# Minibinder substitutions against a cyanobacterial plasmid stabilization protein

The target is a plasmid stabilization system protein from Cyanobacteriota, or possibly one domain of it.

Target sequence: MAIKFHKKAIKFLDKANPEDVENIREQINQIVIAVEVQGIIPFTELDIKKMKGDWEGFYRLLIGKNRFIFTIDIDSKDIEIYVIGTRGDVYKKNN

Starting binder sequence: GPNYDDKTFTPEMIARLSAEYAPEYRAIAAAHGLTPDEYLEKYGIHDLIMFLIEMIIKKRRNQ

Predicted complex (target, then binder):
């Protein structure tokens, strides 16, 4: 089991205020606990949606104004965090 | 501005960074009334990884 942060996500965390970073940390922990304990993605307890179109296979977690775009493999528990940012920043097609 | 690289946290990297930032992690656990082992068991390995990311970013900001 591993967790990968793409450079765009690292850049966001480096520039974010401490309160936003703490909130992101707490909600990521809730996702991880639900996956490890219950084997589910907590769609109803957190504002998570499965993405479509160009982002097929990704999930979006909404935390205030910020979107957290990620993948999770339920079997391996591997998490990959692609990008964090506001609506205008995260849905752009440039990986 | 500074260049950023992808970070992948393997078990080996987690162990090395956890040793480096053990005092800081102990302080976080203590703020919650827990030992480091109790905190890790309650919040799991992914919370430790997020903590290590925050420490790396904080060290970078202070340079």

Binding has not been measured, and every structure and effect described here is a computed prediction.

## The binder's strand and the loop before it

The first mutant has tryptophan in place of Phe9, in the binder's strand, and it underperforms the starting design in silico. Neither version docks reliably, so contacts cannot explain the difference. The starting design remains the parent sequence, the one on which each new mutant is built.

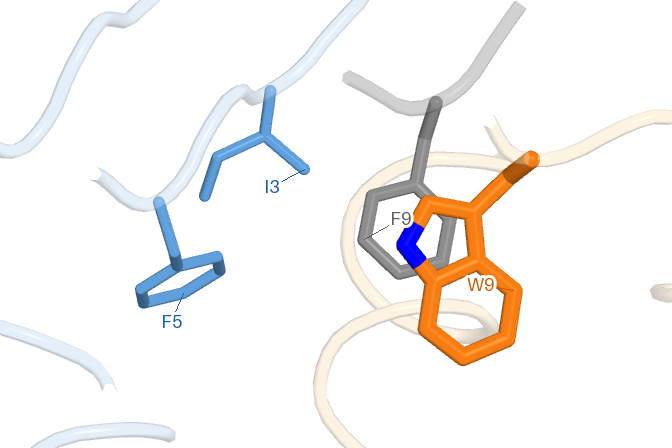
Tryptophan (orange) in place of binder Phe9 (gray), with target Ile3 and Phe5 in blue. These views use one predicted model apiece and draw its polar contacts as dashes; only those that persist from model to model count as bonds in the text.

With glycine in place of loop residue Asp6 and methionine in place of Ile57 in the binder's third helix, predicted binding is reduced. Glycine removes a charge and methionine trades a branched side chain for a flexible one, but the docking is still uncertain and neither can be singled out.

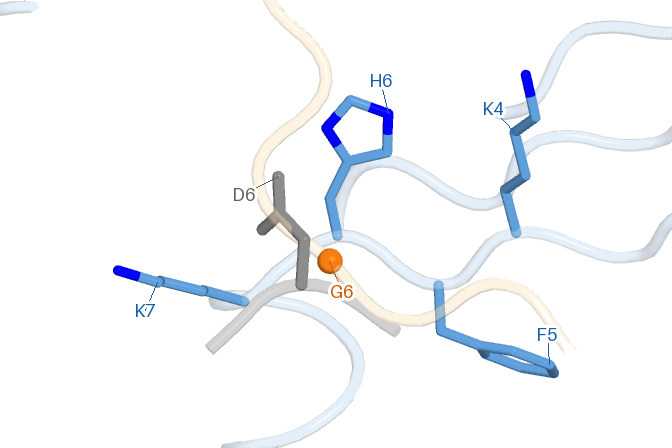
Glycine in place of Asp6, with target Lys4, Phe5, His6 and Lys7.

Asparagine in place of the binder's Lys7, in the strand, is predicted to be damaging. A long, positive side chain becomes a short, neutral amide, and again there is no dependable complex to interpret.

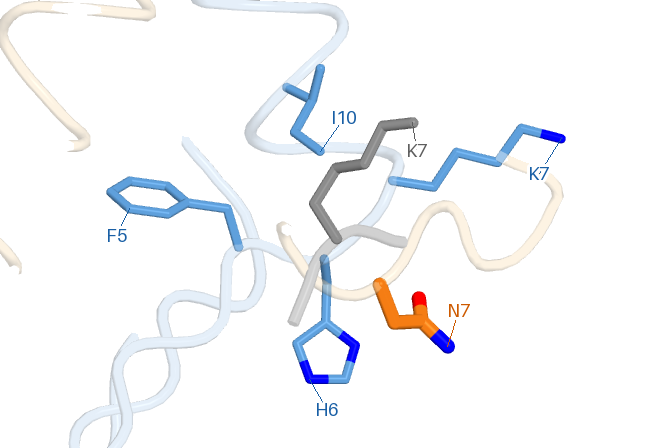
Asparagine in place of binder Lys7, with target Phe5, His6, Lys7 and Ile10.

A mutant with alanine in place of Tyr4, in the binder's loop, underperforms in silico. It gives up an aromatic ring and a hydroxyl, though what they touch is unclear while the binder's placement is unsettled. The parent sequence is still the starting design.

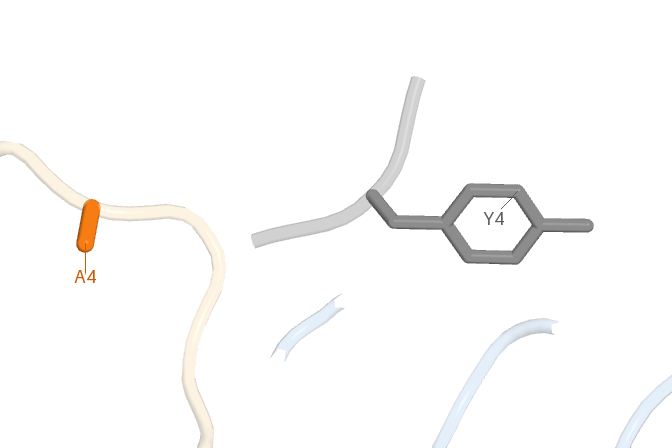
Alanine in place of Tyr4, with the old binder laid onto the new pose and no target residue near enough to draw.

## Around target Phe5 and Ile10

Leucine in place of Ile53, in the third helix, is predicted to be advantageous. The binder now takes a well-defined position, with Leu53 against the ring of target Phe5. The two side chains are the same size, so leucine's different branching may fit the ring better, or its greater helix preference may help. This mutant becomes the parent sequence.

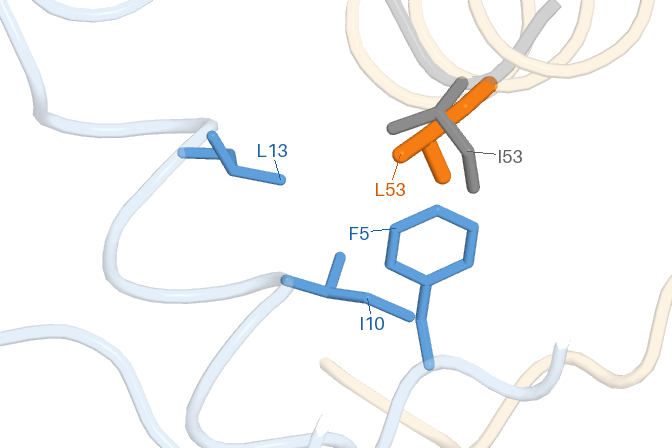
Leucine in place of Ile53, with target Phe5, Ile10 and Leu13.

With aspartate in place of Tyr4 in the loop, predicted binding is reduced. In the parent sequence, Tyr4 lies along target Lys7, Ile10, Lys11 and Asp14 and hydrogen-bonds to the last of these. The mutant no longer docks reliably. Aspartate is probably too small to cover this helical surface, and target Asp14 may repel it.

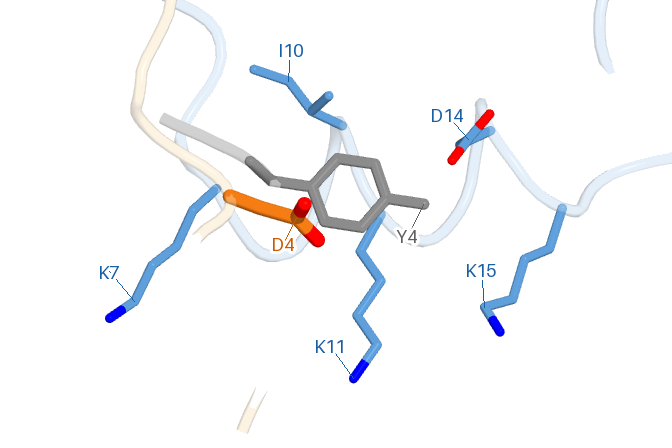
Aspartate in place of Tyr4, with target Lys7, Ile10, Lys11 and Asp14.

The next mutant carries isoleucine in place of the strand's Lys7 and phenylalanine in place of Ile28 in the binder's first helix, and it outperforms the parent sequence in silico. Like the lysine, Ile7 makes a backbone hydrogen bond with target Phe5 and touches target Ile10, a plausible partner for a nonpolar side chain. Phe28 grazes target Arg25, where the isoleucine has no lasting contact. Either substitution could be responsible, and both are carried forward.

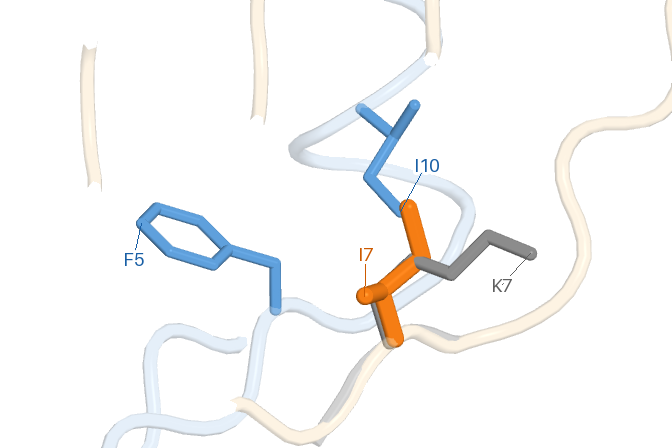
Isoleucine in place of binder Lys7, with target Phe5 and Ile10.

## The rim beside target Arg25

Tryptophan in place of Phe28, together with phenylalanine in place of Tyr39 in the second helix, leaves predicted binding essentially unchanged. The larger ring at position 28 still only brushes target Arg25, and position 39 loses its faint contact with that arginine. Both positions appear peripheral, and neither substitution is kept.

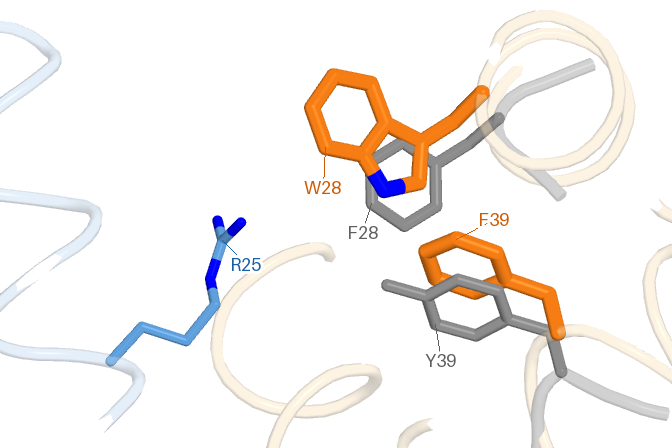
Tryptophan in place of Phe28 and phenylalanine in place of Tyr39, with target Arg25.

## Side chains facing the target's strand

Asparagine in place of Phe9, in the binder's strand, is predicted to be severely damaging. Phe9 pairs its backbone with that of target Ile3 and rests against target Phe5, whereas the mutant has no settled position. Asparagine could in principle make the same backbone bond, which points to the loss of nonpolar packing as the cause.

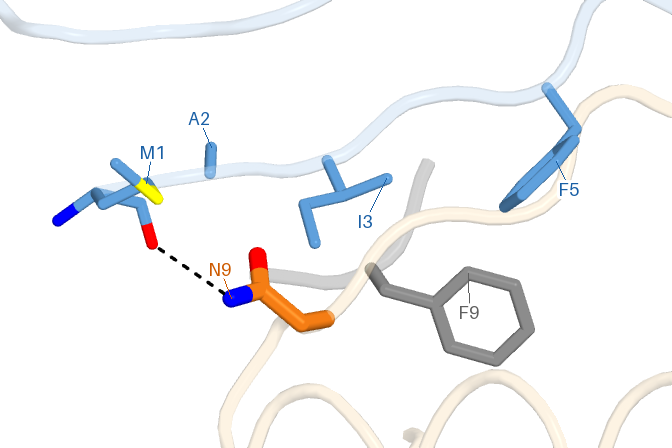
Asparagine in place of Phe9, with target Met1, Ala2, Ile3 and Phe5.

With tryptophan in place of Leu53 in the third helix, predicted binding is sharply reduced. Leucine sits against target Phe5, but the tryptophan mutant cannot be placed with confidence. The space beside that ring is probably too tight for an indole.

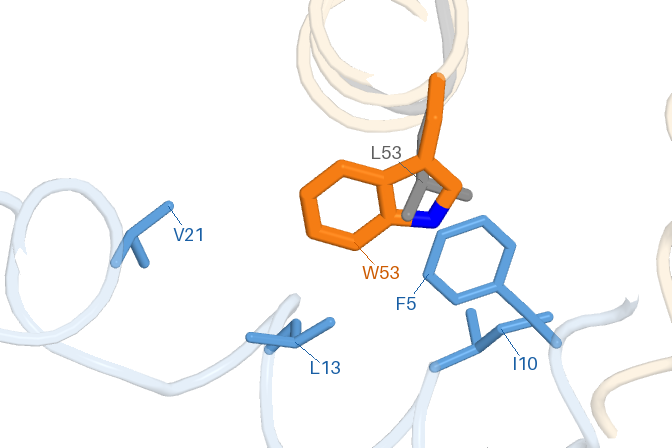
Tryptophan in place of Leu53, with target Phe5, Ile10, Leu13 and Val21.

Tyrosine in place of Phe9 underperforms in silico by a wide margin. Tyr9 keeps the backbone bond to target Ile3 and the contact with target Phe5, and binder Ile57 even gains a contact with target Leu13. The contacts therefore do not explain the result, though burying a polar hydroxyl is one possible cost.

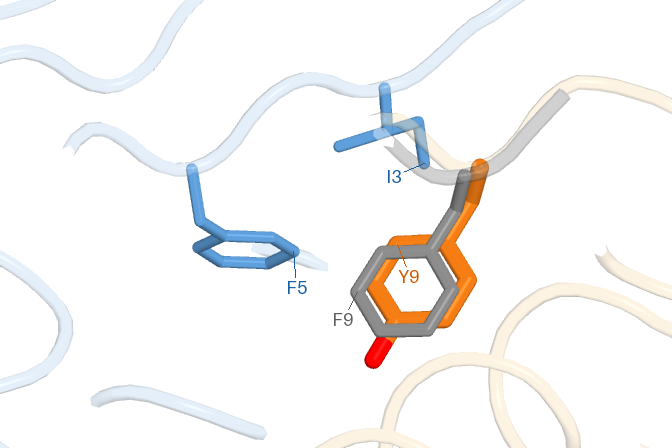
Tyrosine in place of Phe9, with target Ile3 and Phe5.

A strand mutant with tryptophan in place of Thr8 and aspartate in place of Phe9 is predicted to be highly damaging. In the parent sequence Thr8 touches target Lys4, next to Phe9's contacts with target Ile3 and Phe5, while the mutant lacks a reliable docking. A charge at a nonpolar site is a likely problem, but the bulky tryptophan may contribute. Thr8, Phe9 and Leu53 all stay.

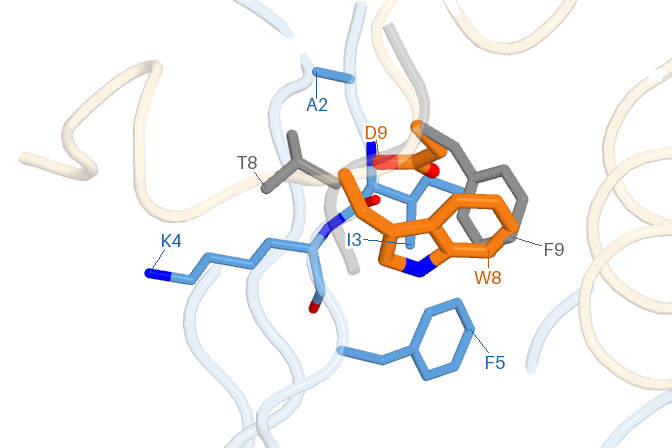
Aspartate in place of Phe9 and tryptophan in place of Thr8, laid onto the earlier design's pose, with target Ala2 through Phe5.

## The helices facing target Arg25 and Asn29

Tyrosine in place of Asp47, in the third helix, is predicted to be tolerated, with no clear gain. Asp47 holds target Arg25 through a salt bridge and a backbone hydrogen bond. Tyr47 instead lies against target Arg25 and Asn29, and binder Glu54 also loses its salt bridge to the arginine. The new packing may offset the lost polar contacts. The parent sequence keeps Asp47.

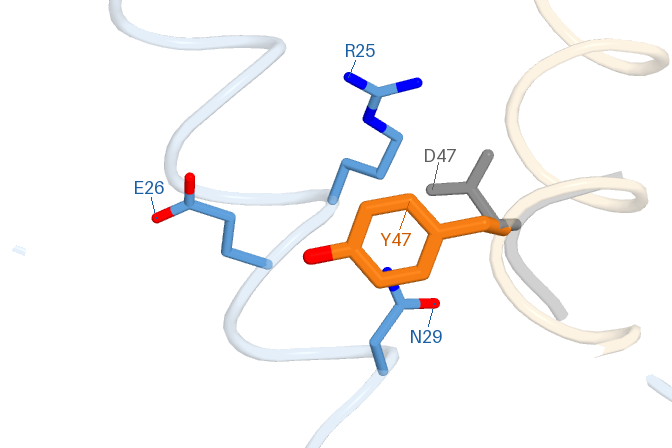
Tyrosine in place of Asp47, with target Arg25, Glu26 and Asn29.

With leucine in place of Tyr43 in the second helix and serine in place of His46 in the third, predicted binding is about the same. Leu43 just reaches target Asn29, whereas Tyr43 has no consistent contact. Ser46 retains histidine's contacts with target Asn29 and Val32 and adds a hydrogen bond to the asparagine. These additions bring no evident benefit, and the pair is dropped.

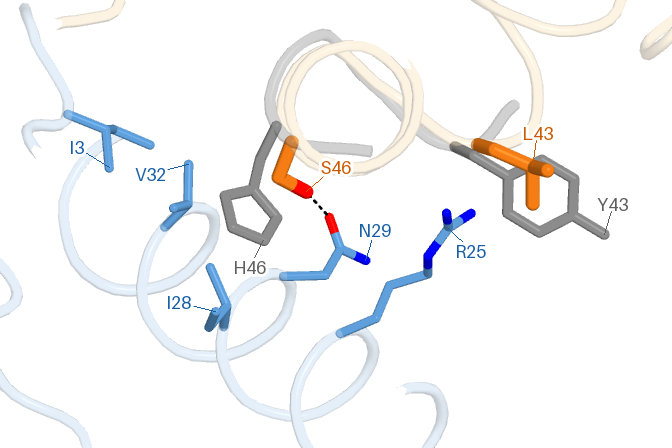
Serine in place of His46 and leucine in place of Tyr43, with target residues including Asn29 and Val32.

Methionine in place of the strand's Phe9, combined with serine in place of Met50 in the third helix, underperforms in silico. Met9 keeps the backbone bond to target Ile3 but no longer touches target Phe5. Met50 spans target Phe5, Arg25 and Ile28, while Ser50 retains only the arginine and hydrogen-bonds to target Asn29. Thr8's contact with target Lys4 and Asp47's salt bridge also disappear. Uncovering target Phe5 from two sides is a plausible cause, though the two substitutions cannot be separated.

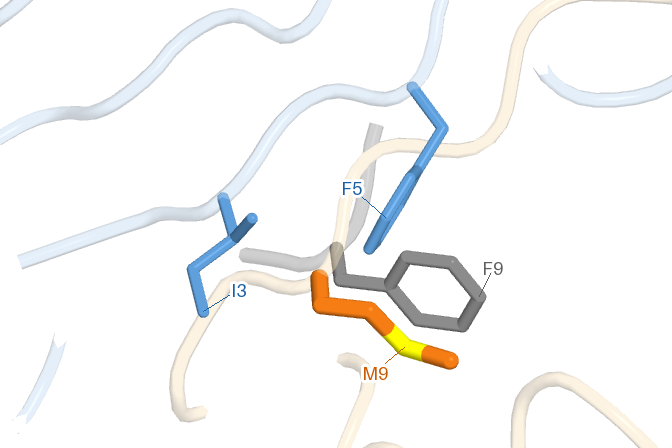
Methionine in place of Phe9, with target Ile3 and Phe5.

With glycine in place of His46, in the third helix, predicted binding is greatly improved. Histidine's packing against target Asn29 and Val32 is gone, and Tyr43, Gly46 and Asp47 each gain a backbone hydrogen bond to target Asn29. Removing the side chain probably lets the asparagine reach the binder's main chain, an approach that even serine may obstruct. Gly46 joins the parent sequence.

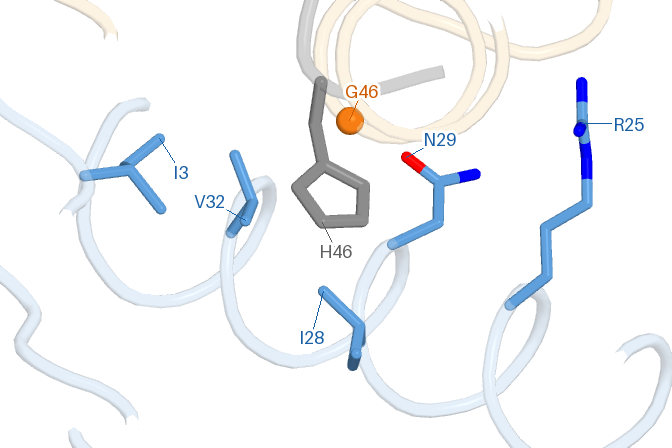
Glycine in place of His46, with target Ile3, Arg25, Ile28, Asn29 and Val32.

Histidine in place of Phe51, further along the same helix, is predicted to be damaging. Either ring only skims target Arg25, but in the mutant Asp47 loses both its salt bridge and its backbone hydrogen bond to that arginine. Phe51, which stays, may help hold these partners in position.

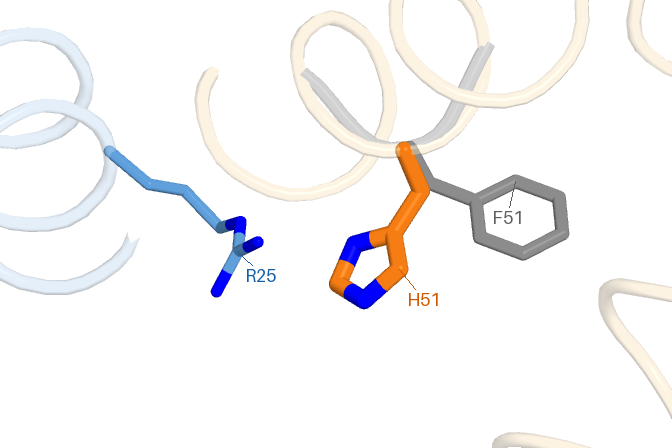
Histidine in place of Phe51, with target Arg25.

In the binder's first helix, phenylalanine in place of Tyr25 and tyrosine in place of Phe28 together leave predicted binding roughly unchanged. Binder position 25 makes no stable contact in either form. Tyr28 turns a glancing contact with target Arg25 into a hydrogen bond, which may add little where water can compete. Neither substitution is adopted.

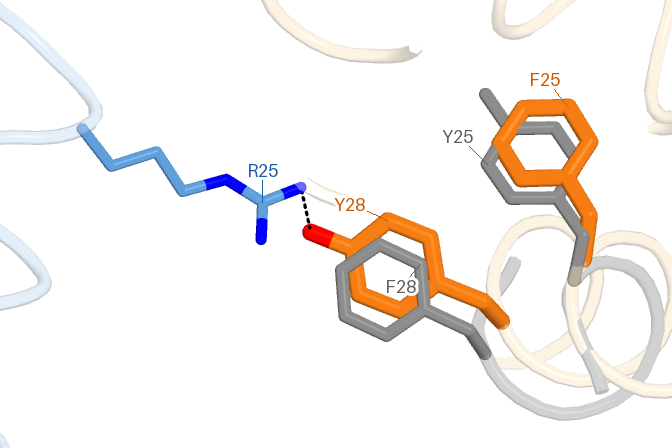
Tyrosine in place of Phe28 and phenylalanine in place of binder Tyr25, with target Arg25.

A mutant with asparagine in place of Tyr43, in the second helix, performs about as well as the parent sequence in silico. Both residues make the backbone hydrogen bond to target Asn29, suggesting that the side chain matters little here. Tyr43 is retained.

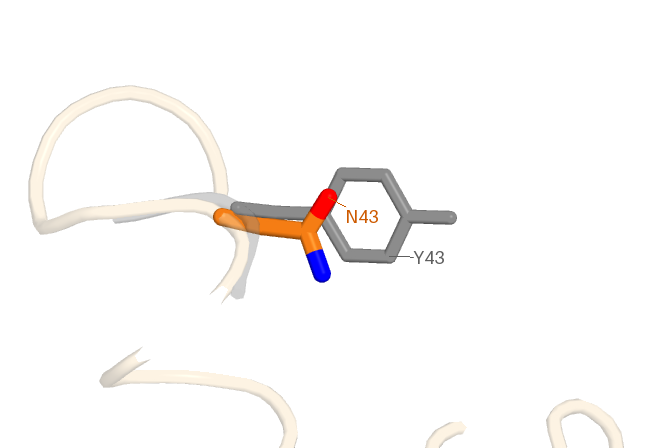
Asparagine in place of Tyr43, with no target residue close enough to show.

## The whole interface

The best design is the Gly46 mutant, which also carries Ile7, Phe28 and Leu53. It far outperforms the starting design in silico, and its interface is predicted with confidence.

Final binder sequence: GPNYDDITFTPEMIARLSAEYAPEYRAFAAAHGLTPDEYLEKYGIGDLIMFLLEMIIKKRRNQ

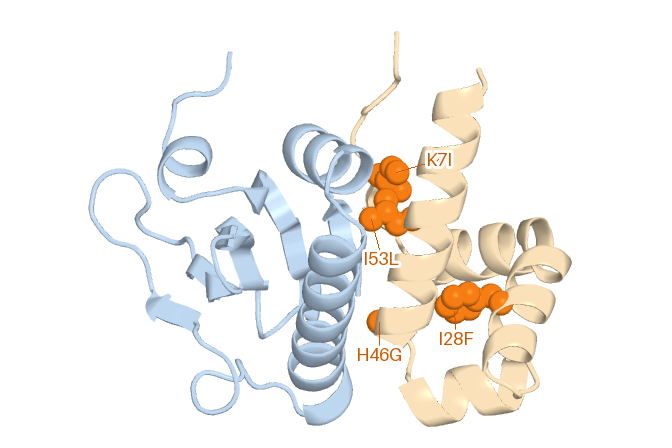
The final complex, with the target pale blue, the binder pale orange and side chains that differ from the start as orange spheres.

The predictions favor a binder strand that pairs through positions 7 and 9 with the backbone of target Phe5 and Ile3, and closely fitted nonpolar side chains around target Phe5. These are phenylalanine at 9, leucine at 53 and probably methionine at 50. Every mutant that replaces Phe9 underperforms, even with tyrosine, and both isoleucine and tryptophan fall short of leucine at 53.

Along target Ile10 and Asp14, the modelled interface uses the ring and hydrogen bond of Tyr4, supported by nonpolar Ile7 and Ile57 and a salt bridge from Arg61. Small or acidic residues at position 4 are best avoided.

At target Asn29, the predictions favor glycine at 46 and an accessible binder backbone, with freedom in the side chain at 43. Target Arg25 is met by acidic Asp47 and Glu54, although tyrosine is tolerated at 47, and phenylalanine is preferred to histidine at 51. Mutants that add bulk or a hydrogen bond at the rim, in place of Phe28, show no predicted benefit.